# Mutating a nanobody against a bacterial (2Fe-2S)-binding protein

A surface made mostly of loops, with acidic side chains scattered among small and hydrophobic ones, poses an awkward chemical problem. A binder must cover the nonpolar patches without stranding carboxylates or backbone groups that would otherwise hydrogen-bond to water. The target here, a (2Fe-2S)-binding protein from Actinomycetes, presents such a surface, and the binder is a 119-residue nanobody.

Target sequence, possibly one domain of the protein: MTAEAIRVARTDATGNTVLEVEIYGSTHVLDWPPGKKLLDVLLDAGIDAPYVCRESACATCICSVKSGQTRMLMNESLIDSEVADGFTLACQTLPESDRVQIFFDG

Starting nanobody: EVQLVESGGGLVQPGGSLRLSCAASGRTDYINSMGWFRQAPGQEREFVALIVLKDEKTDYSDSAKGRFTISRDNAKNTVYLQMNSLKPEDTGVYFCAAIVLYRNARWYWGQGTQVTVSS

Structure prediction before any mutation:
């Protein structure tokens, strides 16, 4: 039996981003719909990602973008150089590429 | 590496106050945020308060709002938690945390300081 082993998501227009998240020593592969915040994707999948507020400026949800592109809806806790170095707020993060790889130390 | 040392815990009656301190040392250049978490016996560690060092923006758990204040010493990598109107539910080990942004986002933790609120 042969089947497409990996869903390929598209940014912005028509499909879901492929999210790979490493957290608590485990790796998860999830569909990440455009417009859905990273934290919500993780929690809806039953992954106990760190967070405090479900609002716009939650510093406890900081994670590392290891590959792919993202953007934040709001950012009040990371400076520009930290964003350039690949850090993002999961509670504010949206996908901008076909695949995104995320790391939580948590 | 970052080392965090807490102090200021103790025994207090309900309605009382305590001030916790946390001093950060080591590679402190990349600390983005510092804060406090607590853990009661048989419970998971829960968020209390956080301060972003660059602009001193703060965030609090619902249980801490209005009673606890996080602040920092402008000249040092030291943060404080002023705890007022303490309740028995505040009993637990209070851990200082630092979020360090160097290559990866990493959390560093102190050893904890015991806070006991007993009638």
């Amino acid at each position: 039996m042969t089947a497409e082993a990996i869903r390929v998501a598209r940014t912005d227009a028509t499909g879901n981003t492929v999210l790979e998240v490493e957290i608590y020593g485990s790796t998860h592969v999830l569909d990440w719909p455009p417009g859905k915040k990273l934290l919500d994707v993780l929690l809806d999948a039953g992954i106990d990602a760190p967070y405090v507020c479900r609002e716009s400026a939650c510093a406890t949800c900081i994670c590392s973008v290891k590959s792919g592109q993202t953007r934040m809806l709001m950012n009040e806790s990371l400076i520009d150089s930290e964003v350039a170095d690949g850090f993002t707020l999961a509670c504010q993060t949206l996908p901008e590429s076909d695949r995104v790889q995320i790391f939580f130390d948590g | 590496e970052v080392q965090l040392v807490e102090s200021g815990g103790g025994l207090v009656q309900p309605g009382g106050s305590l001030r916790l301190s946390c001093a950060a040392s080591g590679r402190t250049d990349y600390i983005n945020s510092m804060g406090w978490f607590r853990q009661a016996p048989g419970q998971e560690r829960e968020f209390v308060a956080l301060i972003v060092l660059k602009d001193e923006k703060t965030d609090y758990s619902d249980s801490a709002k209005g009673r606890f204040t996080i602040s920092r010493d402008n000249a040092k990598n030291t943060v404080y938690l002023q705890m007022n109107s303490l309740k028995p539910e505040d009993t637990g080990v209070y851990f200082c945390a630092a979020i360090v942004l160097y290559r990866n986002a990493r959390w560093y933790w102190g050893q904890g300081t015991q806070v006991t609120v007993s009638s």

All structures and effects described here are computed predictions, judged at the interface, and none is measured. Residues are numbered sequentially along each chain, without an antibody numbering scheme.

In the starting model, the nanobody's CDR3 lies against target I62, E82 and F87 and reaches target D105. CDR2 meets target A59, E76, S77 and I79, while N32 of CDR1 hydrogen-bonds to target E82 and the S77 backbone. Each design mutates the best nanobody so far, called the working design, and is compared with it.

## Design 1: S33->A, Y102->L and R106->K

Together, S33->A in CDR1 and Y102->L and R106->K in CDR3 are predicted to weaken binding. Originally, binder S33 and Y102 only graze target A59 and F87, respectively, while binder R106 forms a salt bridge with target D105. The mutant cannot be placed reliably on the target, so its contacts are unknown and no single mutation can be blamed. The starting nanobody remains the working design.

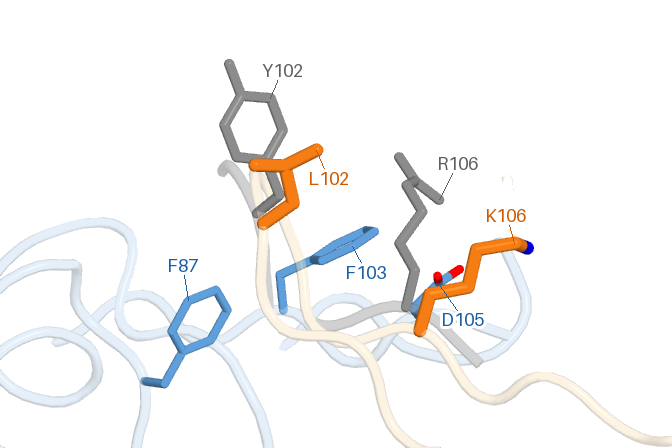
R106->K and Y102->L near target F87, F103 and D105, with old side chains in gray, new ones in orange and target residues in blue. Here and below, any dashes link polar atoms that lie close in one sampled model; the text counts only contacts that most of the models share.

## Design 2: D55->N

D55->N in CDR2 is predicted to be beneficial. The aspartate only brushes target E76, whereas the asparagine hydrogen-bonds to that residue's backbone. An amide keeps the size of the carboxylate but can donate a hydrogen bond and carries no charge, which plausibly suits an acidic neighbor. N55 enters the working design.

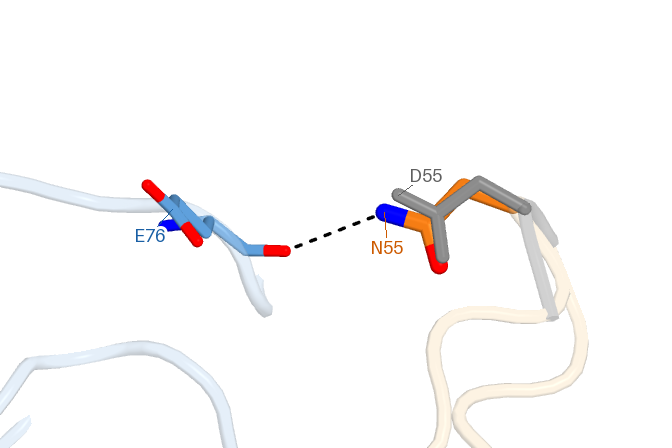
D55->N beside target E76.

## Design 3: K57->R

K57->R, also in CDR2, is predicted to be neutral. In the working design the lysine rests against target E76, and the arginine keeps this contact while adding a salt bridge. The new pairing may repay little more than the cost of stripping water from the charges. K57 stays.

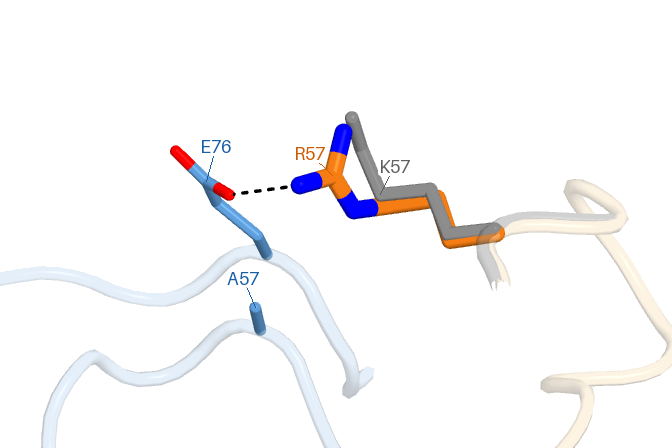
K57->R with target A57 and E76.

## Design 4: N55->R, R103->I and N104->H

Combining N55->R in CDR2 with R103->I and N104->H in CDR3 leaves predicted binding about the same. Binder R55 gives up the hydrogen bond to the target E76 backbone, but lies against target E76 and S77 and bonds to the L78 backbone. Binder I103, like the arginine before it, makes only glancing contact.

Binder H104 still touches target F103 but loses the hydrogen bond to K66, and binder A105 loses its contacts with target C63 and S64. Gains and losses may cancel, though they cannot be separated here. None of these mutations is kept.

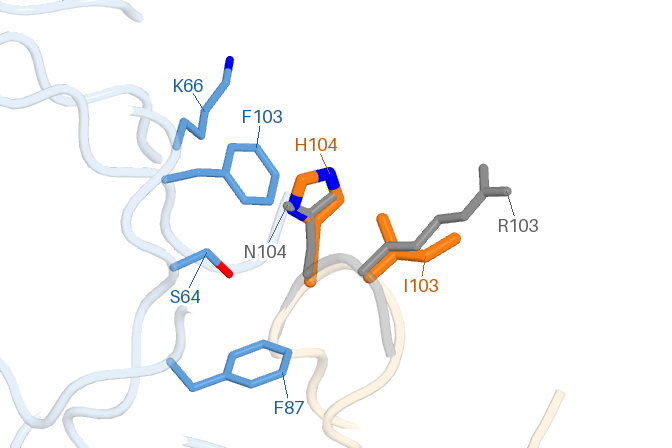
N104->H and R103->I near target S64, K66, F87 and F103.

## Design 5: Y102->R, R103->G and A105->P

With Y102->R, R103->G and A105->P in CDR3, the nanobody comes out far ahead in the prediction. Where the tyrosine skimmed target F87, binder R102 forms a salt bridge and a backbone hydrogen bond with target E82, bonds to the S77 backbone and lies along I79. Arginine offers both a charged tip for the acid and a long stem for the hydrophobic neighbor.

Binder position 103 remains peripheral, with the glycine just reaching target E82. Binder P105 keeps the alanine's packing on target I62 and F87 and adds E82, but gives up C63 and the backbone hydrogen bond to S64. Glycine and proline may also reshape the loop.

The whole nanobody shifts. Its N32 leaves target S77 and E82 for the backbone of A57 and C58, and its S33 also bonds to the C58 backbone. This design alone cannot divide the credit among the mutations, and all three pass into the working design.

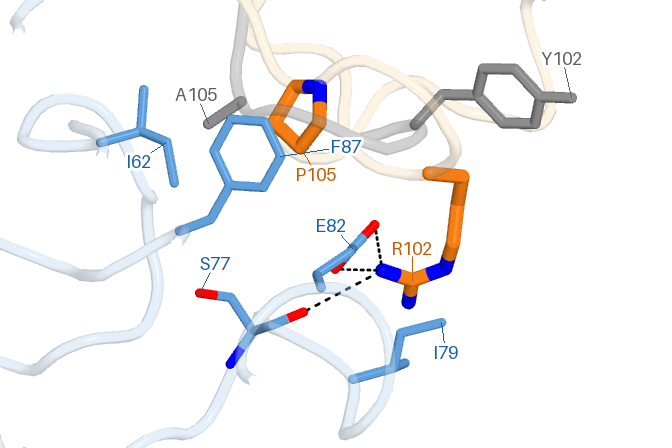
A105->P and Y102->R with target I62, S77, I79, E82 and F87, the old binder laid onto the new pose.

## Design 6: L101->M

L101->M in CDR3 is predicted to weaken binding sharply. The leucine sits against target A59, S77 and L78. Methionine keeps L78 but otherwise turns to target I62, E82 and F87, and the adjacent binder R102 loses its salt bridge and its contacts with target S77 and I79. The compact, branched leucine may be needed to hold its neighbor in position, and it is retained.

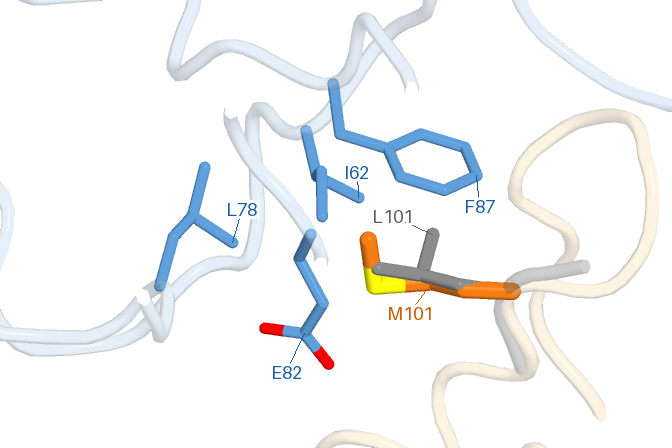
L101->M with target I62, L78, E82 and F87, the old binder superposed on the new pose.

## Design 7: L101->H

L101->H is likewise predicted to be strongly deleterious. No dependable model of the complex emerges, so there are no new contacts to examine. A flat, polar ring is probably a poor replacement for leucine against target A59 and L78. Since methionine also fares badly, shape seems to matter as well as hydrophobicity, and L101 stays.

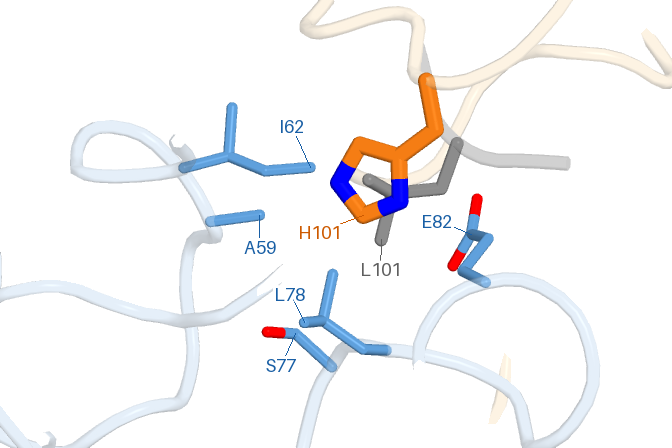
L101->H among target A59, I62, S77, L78 and E82.

## Design 8: R102->S

R102->S falls far behind in the prediction. The short, uncharged serine loses the arginine's contacts with target S77, I79 and E82 and only grazes F87. The pose shifts, with binder N32 and S33 releasing the backbone of target A57 and C58, and N32 returning to target S77 and E82. This single mutation suggests that R102 supports the whole arrangement, and the arginine is kept.

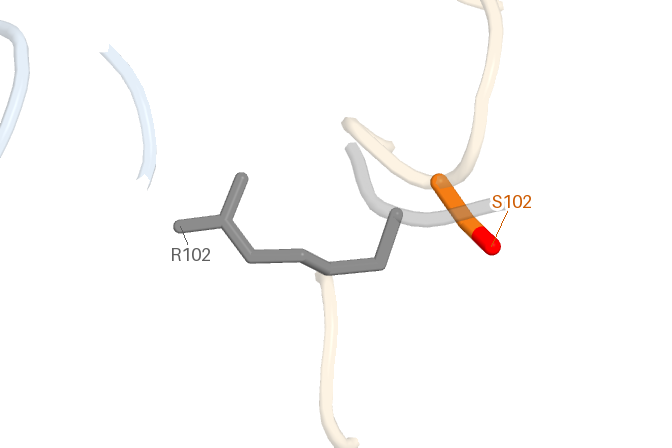
R102->S, with the old binder laid onto the new pose and no target residue near enough to be drawn.

## Design 9: N104->Q

N104->Q in CDR3 has essentially no predicted effect on binding. The asparagine now makes only marginal contact with target F87, and the glutamine makes no consistent contact. A longer amide probably matters little at the edge of the interface. The working design is unchanged.

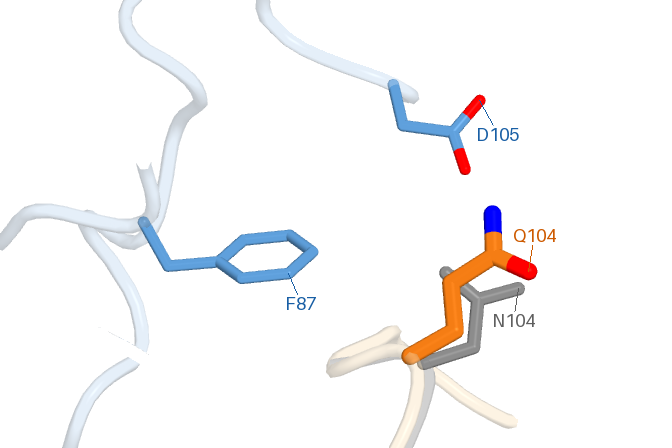
N104->Q near target F87 and D105.

## Design 10: I99->F

A large loss of binding is predicted for I99->F in CDR3. Phenylalanine preserves the isoleucine's packing on target A59 and T60 and extends it to I62. Elsewhere, binder K57 gains a salt bridge with target E76, and binder E44 moves away from the like charge of target D48.

These apparent gains come with losses, as binder L50 parts from target T60 and binder R102 from target I79. The ring may be too bulky to let its neighbors sit closely, although the contacts explain the size of the loss only in part. I99 is retained.

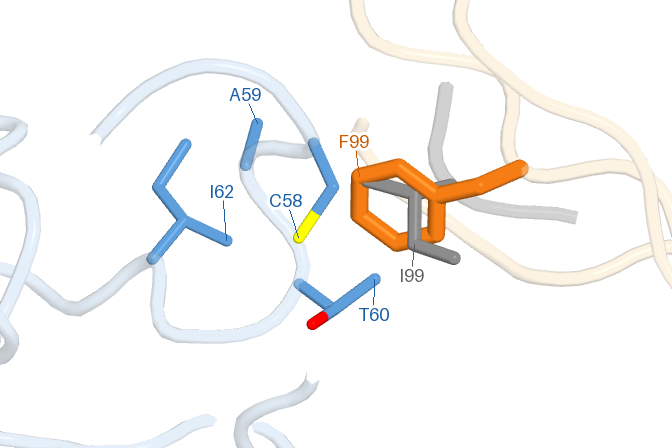
I99->F with target C58, A59, T60 and I62.

## Design 11: R106->L

R106->L in CDR3 is predicted to be deleterious. The arginine has no steady target contact in the current pose, and the leucine only brushes target D105, so the contacts do not explain the result. Positive charge may help at a distance from this acidic surface, or the residue may influence the loop's shape. R106 stays.

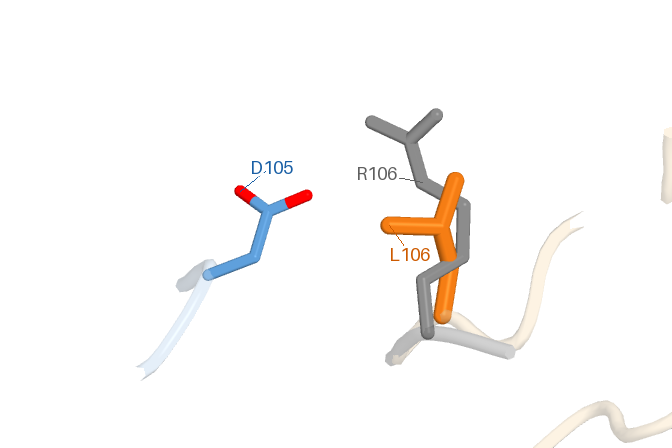
R106->L beside target D105.

## Design 12: R102->Y

Restoring the original tyrosine with R102->Y is predicted to weaken binding. The contacts with target S77, I79 and E82 give way to a light touch on F87. The pose shifts again, as binder N32 and S33 leave the target backbone at A57 and C58, N32 returns to target S77 and E82, and binder V52 returns to target S77.

Binder G103 and P105 are still present, so they appear unable to hold the newer pose without the arginine. R102 is kept.

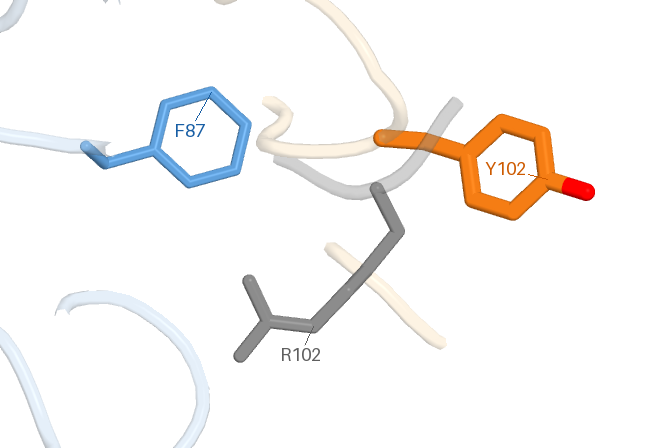
R102->Y near target F87, the old binder overlaid on the new pose.

## Design 13: V52->K

V52->K in the nanobody's CDR2 comes out far behind in the prediction. The valine fits against target A57 and C58, whereas the lysine hydrogen-bonds to the A57 backbone and lies against S77. In the shifted pose, binder N32 and S33 lose their bonds to target A57 and C58, while N32 turns to target S77 and E82 and binder K54 meets target I79.

Even on an acidic target, a long charged chain seems ill suited to a spot that a small nonpolar one fills. The valine remains.

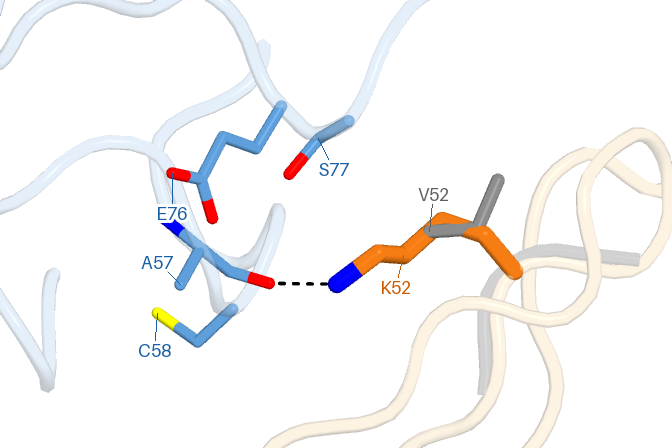
Binder V52->K with target A57, C58, E76 and S77, the old binder laid onto the new pose.

## Design 14: D59->Y

D59->Y in CDR2 is predicted to strengthen binding. Both side chains lie against target V52 and C53, but the tyrosine also hydrogen-bonds to target E55. Its ring probably covers the nonpolar residues better, and a hydrogen-bond donor replaces a negative charge near the glutamate. Y59 joins the working design.

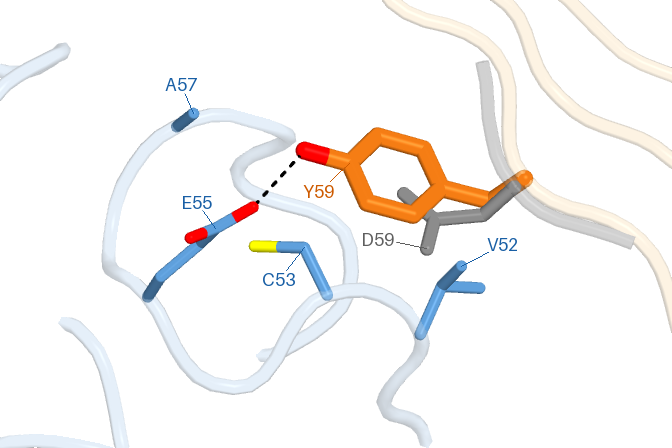
D59->Y with target V52, C53, E55 and A57.

## Design 15: N32->H

N32->H in CDR1 is neutral in the prediction. Histidine keeps the asparagine's hydrogen bond to the target A57 backbone and loses the one to C58. In exchange, it rests on target C58 and S77 and hydrogen-bonds to S77. The trade appears even, and N32 stays.

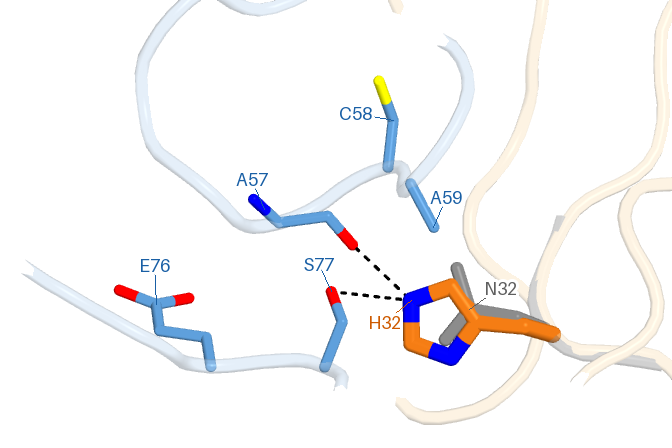
N32->H among target A57, C58, A59, E76 and S77.

## Design 16: N32->F, V52->W and R102->V

The combination of N32->F, V52->W and R102->V, one in each CDR, is predicted to be severely deleterious. The prediction settles on no trustworthy pose. Phenylalanine cannot supply binder N32's side-chain hydrogen bonding, tryptophan is much larger than the valine against target A57 and C58, and valine cannot form R102's salt bridge with target E82. Any of these could contribute, and none is adopted.

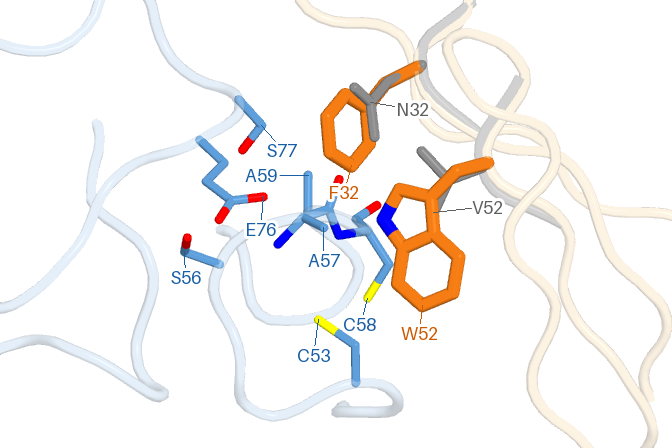
Binder N32->F and V52->W near target C53, S56, A57, C58, A59, E76 and S77, the variant laid onto the earlier design's pose.

## Design 17: L50->I

L50->I in CDR2 makes little difference to predicted binding. Leucine touches target V52, C58 and T60, while isoleucine keeps only V52. The lost contacts may therefore contribute little. L50 is left in place.

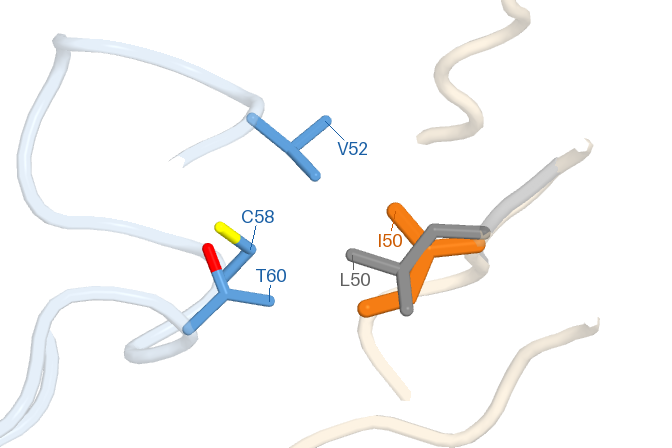
L50->I with target V52, C58 and T60.

## The resulting nanobody

Design 14 is the best overall, carrying D55->N, D59->Y, Y102->R, R103->G and A105->P. It comes out far ahead of the starting nanobody in the prediction, and its interface is modelled with confidence.

Final sequence: EVQLVESGGGLVQPGGSLRLSCAASGRTDYINSMGWFRQAPGQEREFVALIVLKNEKTYYSDSAKGRFTISRDNAKNTVYLQMNSLKPEDTGVYFCAAIVLRGNPRWYWGQGTQVTVSS

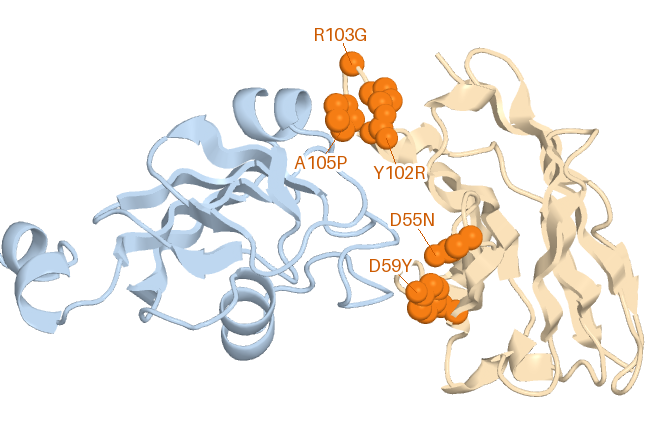
The final complex, with the target in pale blue, the binder in pale orange and side chains that differ from the start as orange spheres.

## What this target asks of a binder

The predictions favor an arginine at binder position 102, pairing with target E82 while engaging S77 and I79. Around it they favor compact aliphatic side chains, with binder L101 on target A59, S77 and L78, binder I99 on target A59 and T60, and binder V52 on target A57 and C58. Binder P105 covers target I62 and F87, although neither its contribution nor that of G103 is isolated.

The target backbone at A57 and C58 is met by polar residues at binder positions 32 and 33, with histidine serving about as well as asparagine at 32. Uncharged hydrogen-bond donors are preferred to aspartate at binder positions 55 and 59. Y59 covers target V52 and C53 and reaches E55, whereas N55 is favored on evidence from the earlier pose. Conservative mutations at binder positions 50, 57 and 104 change little.

The predictions disfavor replacing binder R102, putting methionine or histidine at 101, enlarging I99 to phenylalanine, placing lysine at 52 and exchanging R106 for leucine. A new contact is not enough in itself, since several mutations that make one also dislodge R102 or the CDR1 hydrogen bonds and come out far behind.